# Tuning a nanobody against a DUF2283 protein

Target, a DUF2283 domain-containing protein from Micrococcaceae: MKMTFDAEVCAAYIQLASEIATVDDSWPLDGFIAGIDDVIVDLNADRNVLGIEILGKYGDGPEIILAAIADGSVANALAAEGFDCPELRGNPDITIQLIN

Starting nanobody, numbered sequentially along the chain: QVQLVESGGGLVQAGGSLRLSCAASGRRFGRITLAWFRQAPGKEREFVAAVNVNGPATYADSVKGRFTISRDNAKNTVFLQMNSLKPEDTAVYYCAARRGGILRESERTYHYWGQGTQVTVSS

Predicted structure:
Amino acid sequence: MKMTFDAEVCAAYIQLASEIATVDDSWPLDGFIAGIDDVIVDLNADRNVLGIEILGKYGDGPEIILAAIADGSVANALAAEGFDCPELRGNPDITIQLIN
Amino acid sequence: QVQLVESGGGLVQAGGSLRLSCAASGRRFGRITLAWFRQAPGKEREFVAAVNVNGPATYADSVKGRFTISRDNAKNTVFLQMNSLKPEDTAVYYCAARRGGILRESERTYHYWGQGTQVTVSS
């Protein structure tokens, strides 16, 4: 699984759809994840998940985001709002691409 | 949680210039992307420009080269400099904000909206 990380804005993106379609809606998750400022779900017009944006704290690297994925916090927050993302369960193997 | 107040709209002759401002307040979370949208009578609201906290910006094709979006992070203010205005630019201009740093063009990806400011370009 590929995650991009932009150090200038301390944000990661995970593309879950095999091809990025037009983002029709962004749904910011409610709830608290330690070390994570925000999680935003990108949806197509049919409300299928295209990808997720994970916003870390300013000055942090991607390690805190990886920890929140690995411990299930991100998948649990998604599920609490009705988004089933099985790719994020079970401590997925993530390749980081640094951008910017 | 975020309040947006637009200003700077008005009546201007074709070929003229106008500068819009939008003050953002009440923000409690990290990075916010700021944008301008516009809506002409009888048309759907359309994307104009967006800018993130570090200054990268994107523009609708119809305004590229004529409009410039910018922000002052210390004052939580976004600006839209509009040059070479055309009658087709006549619209209510809305300031919008989204949680997150990715530049998005769909209005549904923006979570907070101002009440709008009218721009009228006369021929």

Every structure here is predicted, and every binding outcome is computed from those structures rather than measured.

## Mutant 1

Problem: The starting nanobody is our reference, the design to beat. Its Arg98, in CDR3, hydrogen-bonds to target Ser26 and forms a salt bridge with target Glu53. Will p.Arg98Val let it engage the target more strongly?

Solution: No, less strongly, by prediction, and no reliable pose emerges. Valine can make neither polar interaction, which probably explains the loss.

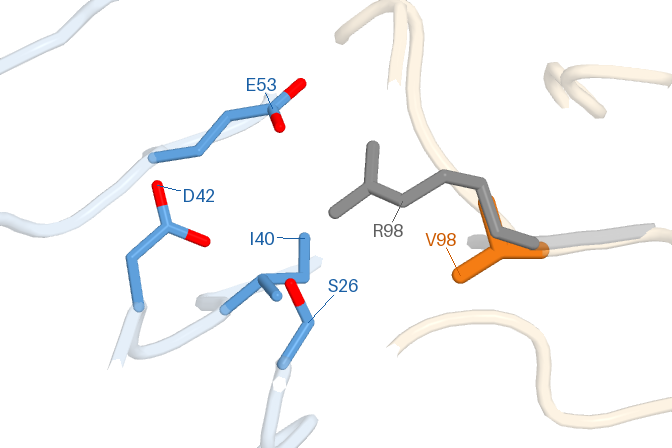
The p.Arg98Val site with target Ser26 and Glu53, showing the old side chain in gray, the new in orange and target residues in blue. The close-ups each come from a single predicted structure, whose polar contacts are dashed; the text follows the consensus of the predictions, so the two can differ.

## Mutant 2

Problem: Binder Gly101, in CDR3, makes a backbone hydrogen bond to target Glu53. Is p.Gly101His predicted to strengthen or weaken binding?

Solution: Neither; predicted binding stays about the same, and the reference stands. The nanobody docks differently, with histidine against target Ile99, so this says little about the original site.

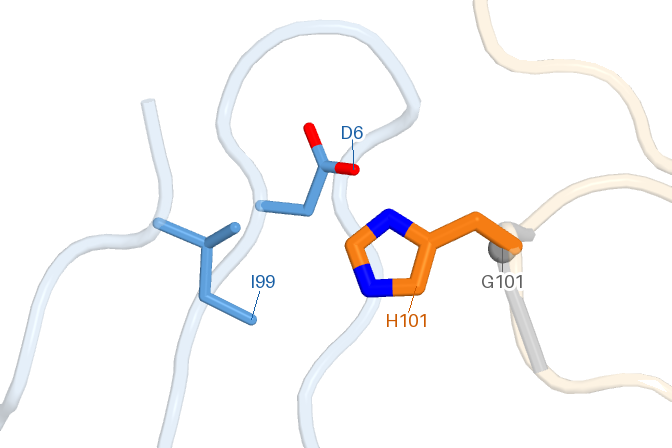
The p.Gly101His site with target Asp6 and Ile99.

## Mutant 3

Problem: Binder Gly100, in CDR3, only grazes target Ile40 and Glu53. Does p.Gly100Tyr push affinity up or down?

Solution: Down, in the model, with no dependable placement. There may be no room for a ring, or the loop may need glycine's flexibility.

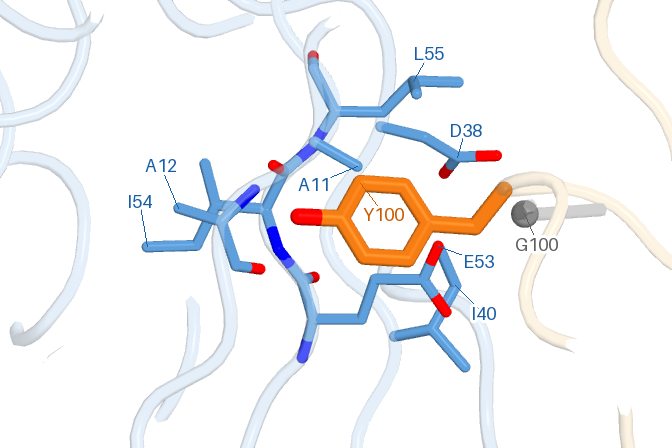
The p.Gly100Tyr site with target Ile40, Glu53 and Leu55.

## Mutant 4

Problem: Binder Arg31, in CDR1, lies against target Leu55 and Tyr58. In CDR3, Ile102 rests on target Tyr13 and Glu53, and Arg104 pairs with target Asp42. What are p.Arg31Phe, p.Ile102Val and p.Arg104Leu together likely to do?

Solution: Likely diminish binding, as computed, leaving the pose uncertain. Removing positive charge near an acidic target may hurt, but no single mutation can be blamed.

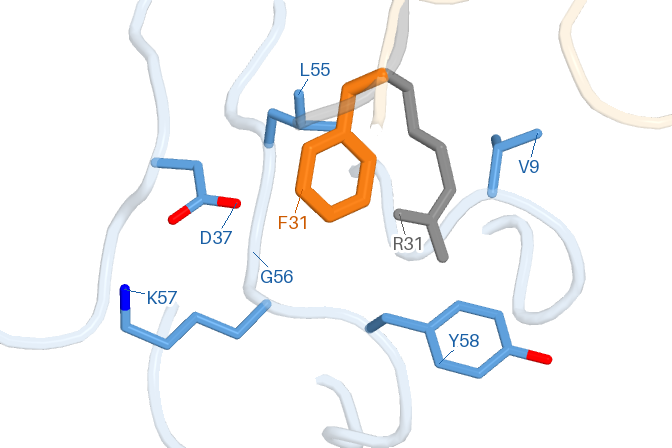
The p.Arg31Phe site with target Leu55 and Tyr58.

## Mutant 5

Problem: Will p.Arg104Met, replacing the binder's salt-bridge partner for target Asp42, give stronger engagement?

Solution: No, weaker engagement is predicted, without a settled pose. Methionine keeps much of the reach but presumably lacks the polar tip that Asp42 needs.

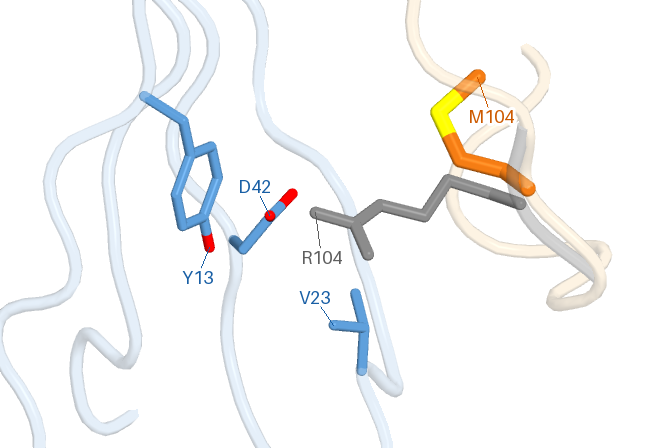
The p.Arg104Met site with target Val23 and Asp42.

## Mutant 6

Problem: Binder Asn54, in CDR2, just brushes target Glu8 and Val9. Is p.Asn54Lys predicted to strengthen or weaken binding?

Solution: Predicted to strengthen it greatly, so this becomes the reference. Lysine packs against target Asp6, Glu8 and Val9 and forms salt bridges with both acids, apparently exploiting an unused negative patch. Elsewhere, binder Arg98 gains a salt bridge to target Asp42, while binder Arg99 loses its packing on target Asp38.

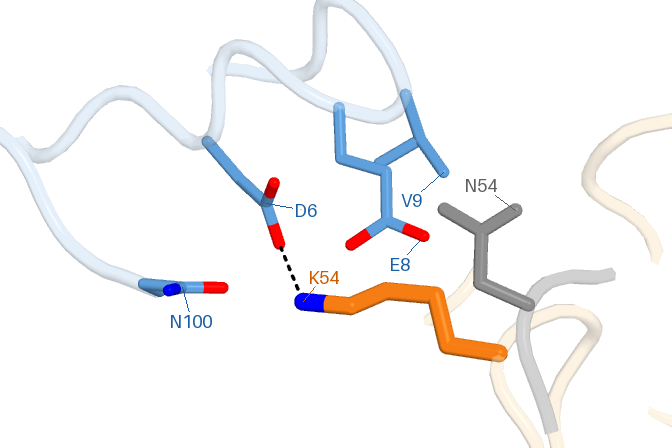
The p.Asn54Lys site with target Asp6, Glu8 and Val9.

## Mutant 7

Problem: Binder Ile102 sits against target Tyr13 and Glu53. Does p.Ile102Thr move affinity up or down?

Solution: Sharply down, by prediction, with no trustworthy pose. Threonine is probably too short and polar to cover the tyrosine ring.

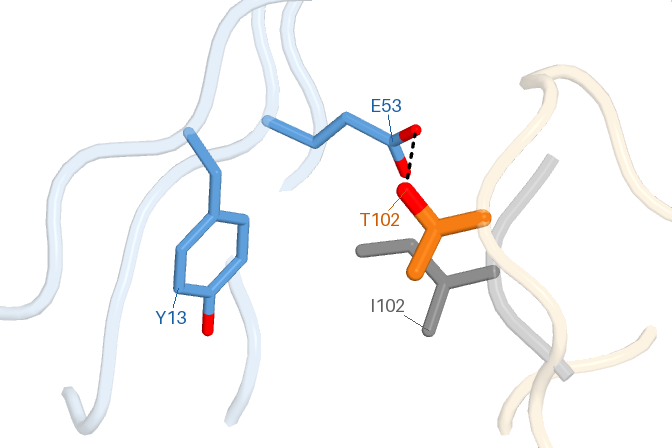
The p.Ile102Thr site with target Tyr13 and Glu53.

## Mutant 8

Problem: Binder Arg28, in CDR1, bonds to the target's Asp37 backbone and pairs with its Asp38. Arg98 engages target Ser26, Asp42 and Glu53, and Arg104 meets target Val23 and Asp42. What should we expect from p.Arg28Ala, p.Arg98Glu and p.Arg104Glu?

Solution: Greatly diminished binding is predicted, and the docking is unresolved. Replacing salt bridges with acid facing acid plausibly causes repulsion, though the individual effects cannot be separated.

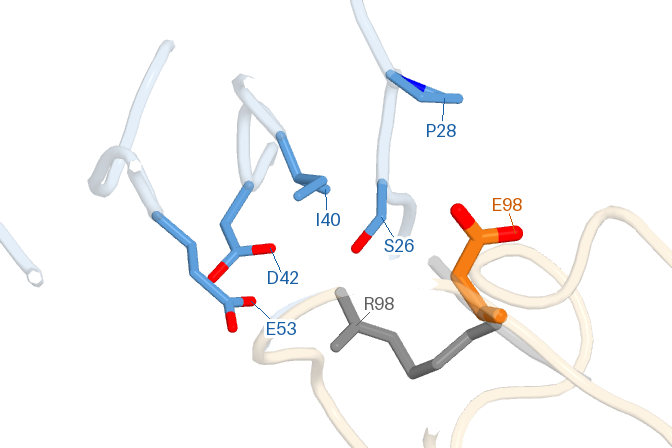
The p.Arg98Glu site with target Ser26, Asp42 and Glu53.

## Mutant 9

Problem: Binder Ile102 still contacts target Tyr13 and Glu53. Will p.Ile102Arg let the nanobody hold on more strongly?

Solution: Yes, more strongly in the model, giving a new reference. Arginine keeps the Tyr13 packing, though not the Glu53 contact. No new salt bridge appears, so the contacts leave the gain unexplained; the charge may simply suit the acidic surroundings.

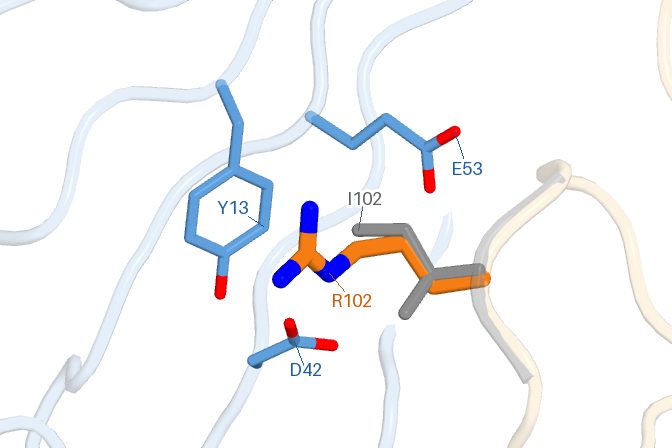
The p.Ile102Arg site with target Tyr13, Asp42 and Glu53.

## Mutant 10

Problem: Binder Lys54 bridges target Asp6 and Glu8 and touches Val9. Is p.Lys54Arg predicted to strengthen or weaken binding?

Solution: Predicted to weaken it, so lysine stays. Arginine makes the same contacts, but binder Gly30 loses its backbone hydrogen bond to target Tyr58. The broader tip may nudge neighbouring CDR1 out of position.

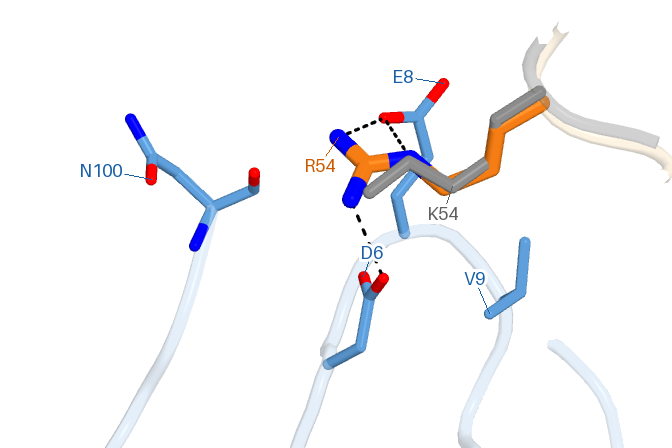
The p.Lys54Arg site with target Asp6, Glu8 and Val9.

## Mutant 11

Problem: Binder Gly100 skims target Ile40, Glu53 and Leu55, Gly101 bonds through its backbone to Glu53, and Arg104 meets target Val23 and Asp42. Which way do p.Gly100Asn, p.Gly101Tyr and p.Arg104Val push affinity?

Solution: Far down, as computed, with no reliable complex. A crowded loop, the lost Asp42 partner or both could be responsible.

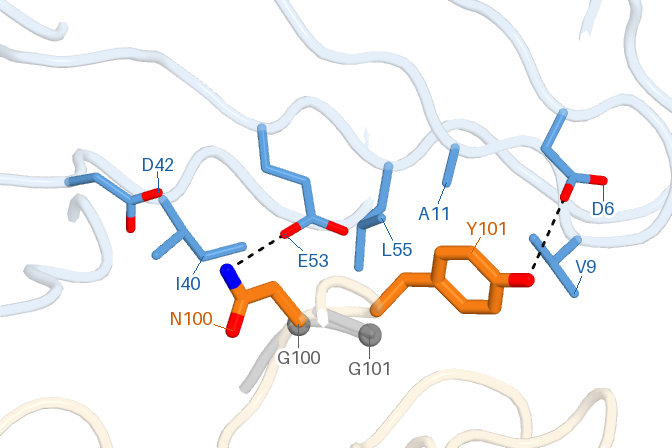
The p.Gly100Asn and p.Gly101Tyr sites with target Ile40, Glu53 and Leu55.

## Mutant 12

Problem: Binder Arg102 lies on target Tyr13. What is p.Arg102Trp likely to do?

Solution: Likely diminish binding greatly, the prediction says. Tryptophan touches target Ala11, Ala12, Tyr13 and Glu53, so lack of contact is not the explanation. Its rigid bulk and missing charge may fit poorly here.

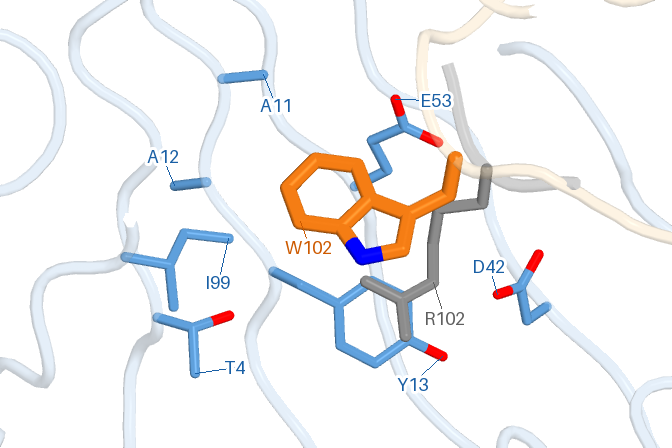
The p.Arg102Trp site with target Ala11, Ala12, Tyr13 and Glu53.

## Mutant 13

Problem: Binder Arg104 packs against target Val23 and pairs with Asp42. Will p.Arg104Tyr give stronger engagement?

Solution: No, predicted binding is about as strong, and the reference is unchanged. Tyrosine packs against both residues and hydrogen-bonds to Asp42. Unlike methionine, it offers a polar tip, which seems able to stand in for the charge.

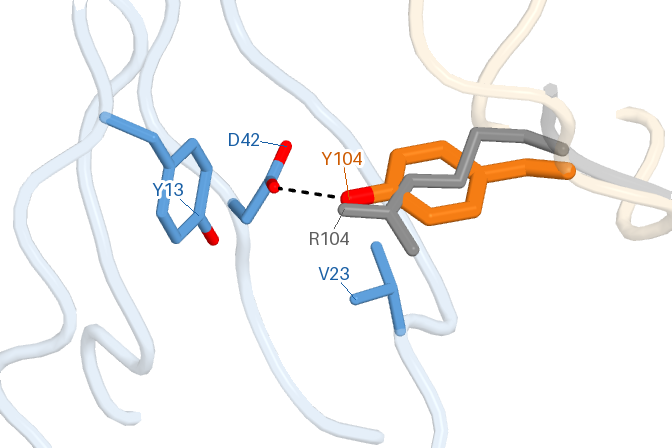
The p.Arg104Tyr site with target Val23 and Asp42.

## Mutant 14

Problem: Binder Arg98 engages target Ser26 and Asp42. Its neighbour Arg99 rests on target Pro28 and pairs with Asp38, while Gly100 lightly meets target Ile40, Glu53 and Leu55. Are p.Arg98Phe, p.Arg99Lys and p.Gly100Leu predicted to strengthen or weaken binding?

Solution: Predicted to weaken it greatly, with no convincing pose. Changes at 98 and 100 have each hurt alone, so both are suspects; the lysine cannot be judged separately.

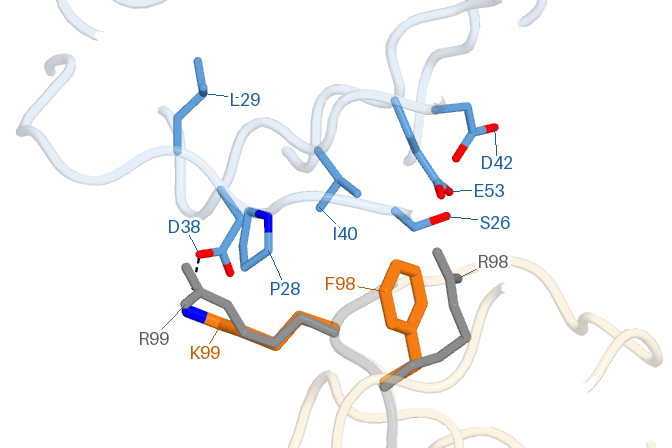
The p.Arg98Phe and p.Arg99Lys sites with target Ser26, Pro28, Asp38 and Asp42.

## Mutant 15

Problem: Binder Pro56, in CDR2, has no consistent target contact. Gly101 bonds to target Glu53, and Arg104 meets target Val23 and Asp42. Do p.Pro56Ser, p.Gly101His and p.Arg104Tyr push affinity up or down?

Solution: Up, by prediction, and all three enter the reference. Ser56 still has no steady partner. His101 keeps the backbone bond and adds packing on target Val9 and Leu55, while Tyr104 packs against target Val23 and Asp42 and hydrogen-bonds to the latter. Binder Arg31 trades target Val9 for Asp37, and binder Arg99 gains a salt bridge to target Asp30.

The added packing may help, but histidine and tyrosine were each neutral alone in earlier references, so the credit belongs to the combination.

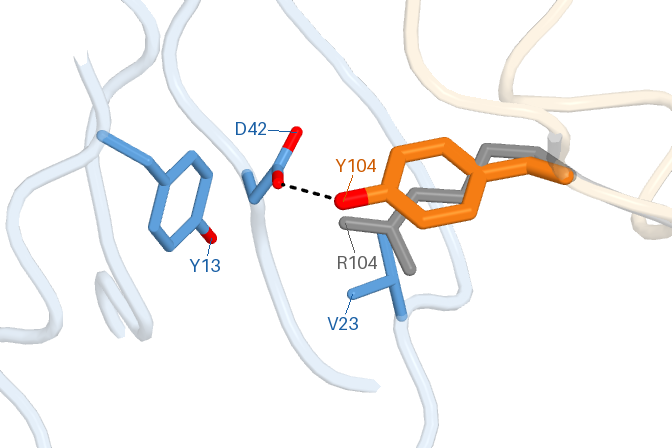
The p.Arg104Tyr site with target Tyr13, Val23 and Asp42.

## Mutant 16

Problem: Binder Arg99 packs against target Pro28 and Asp38, bonds to the Leu29 backbone, and forms salt bridges with Asp30 and Asp38. What is p.Arg99His likely to do?

Solution: Likely little; predicted binding holds level and arginine stays. Histidine packs against target Pro28, Asp38 and Ile40 and hydrogen-bonds to Asp38, perhaps offsetting the lost salt bridges.

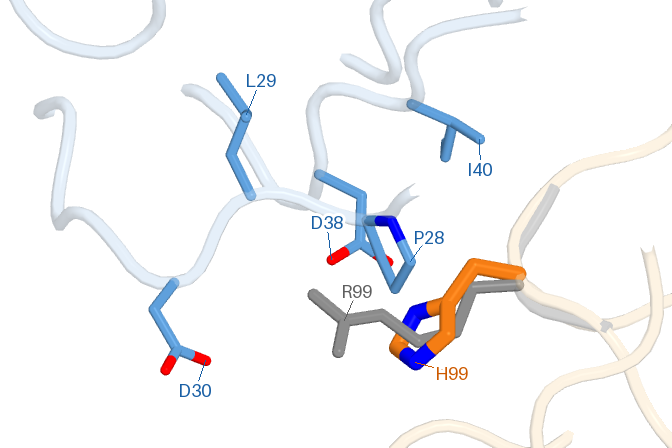
The p.Arg99His site with target Pro28, Asp30, Asp38 and Ile40.

## Mutant 17

Problem: Binder Gly100 remains in faint contact with target Ile40, Glu53 and Leu55. Will p.Gly100Arg strengthen the engagement?

Solution: No, it is predicted to be far weaker, with no credible pose. Even a charge complementary to Glu53 apparently cannot make up for losing glycine's small size or flexibility.

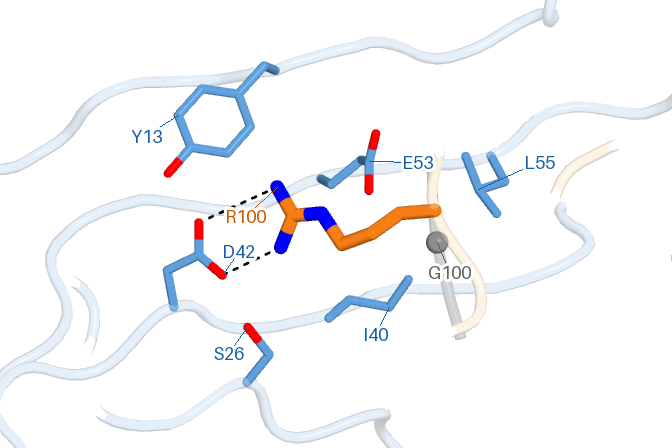
The p.Gly100Arg site with target Ile40, Glu53 and Leu55.

## Mutant 18

Problem: At the same glycine, beside target Ile40, Glu53 and Leu55, is p.Gly100Glu predicted to strengthen or weaken binding?

Solution: Predicted to weaken it greatly. Glutamate packs against all three but brings its negative charge close to Glu53. Binder Arg102 gains a salt bridge to that residue and binder Arg31 shifts toward target Val9 and Cys10, while binder Lys54 and Arg98 lose their bridges to target Glu8 and Glu53, respectively. Repulsion probably adds to the cost of replacing glycine.

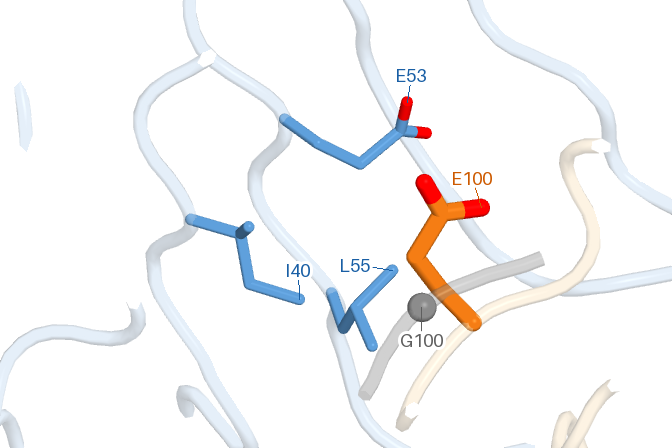
The p.Gly100Glu site with target Ile40, Glu53 and Leu55.

## What the predictions favor

The best design is mutant 15, carrying p.Asn54Lys, p.Pro56Ser, p.Gly101His, p.Ile102Arg and p.Arg104Tyr. Its interface is confidently modelled, and its predicted binding is far stronger than at the start.

Its sequence: QVQLVESGGGLVQAGGSLRLSCAASGRRFGRITLAWFRQAPGKEREFVAAVNVKGSATYADSVKGRFTISRDNAKNTVFLQMNSLKPEDTAVYYCAARRGHRLYESERTYHYWGQGTQVTVSS

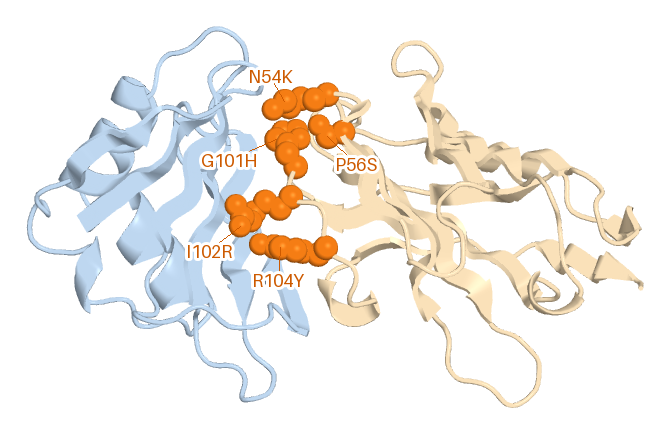
The whole final complex, with the target pale blue, the binder pale orange and side chains that differ from the start as orange spheres.

The predictions favor well-placed positive charge on this acidic target: binder Lys54 for target Asp6 and Glu8, Arg98 for target Ser26 and Glu53, and Arg102 against target Tyr13. Binder position 104 suits arginine or tyrosine, with a polar tip for target Asp42, and position 99 suits arginine or histidine near target Pro28 and Asp38. Binder His101 fits against target Val9 and Leu55 in the combination tested. CDR1 adds contacts around target Asp37 and Tyr58, and the later part of CDR3 runs along target Val23 to Pro28, though neither is tested in isolation.

The predictions argue against replacing binder Gly100, swapping Lys54 for arginine, or putting threonine or tryptophan at 102. They also disfavor purely hydrophobic side chains at 98 and 104, and acidic ones facing the target's own acids.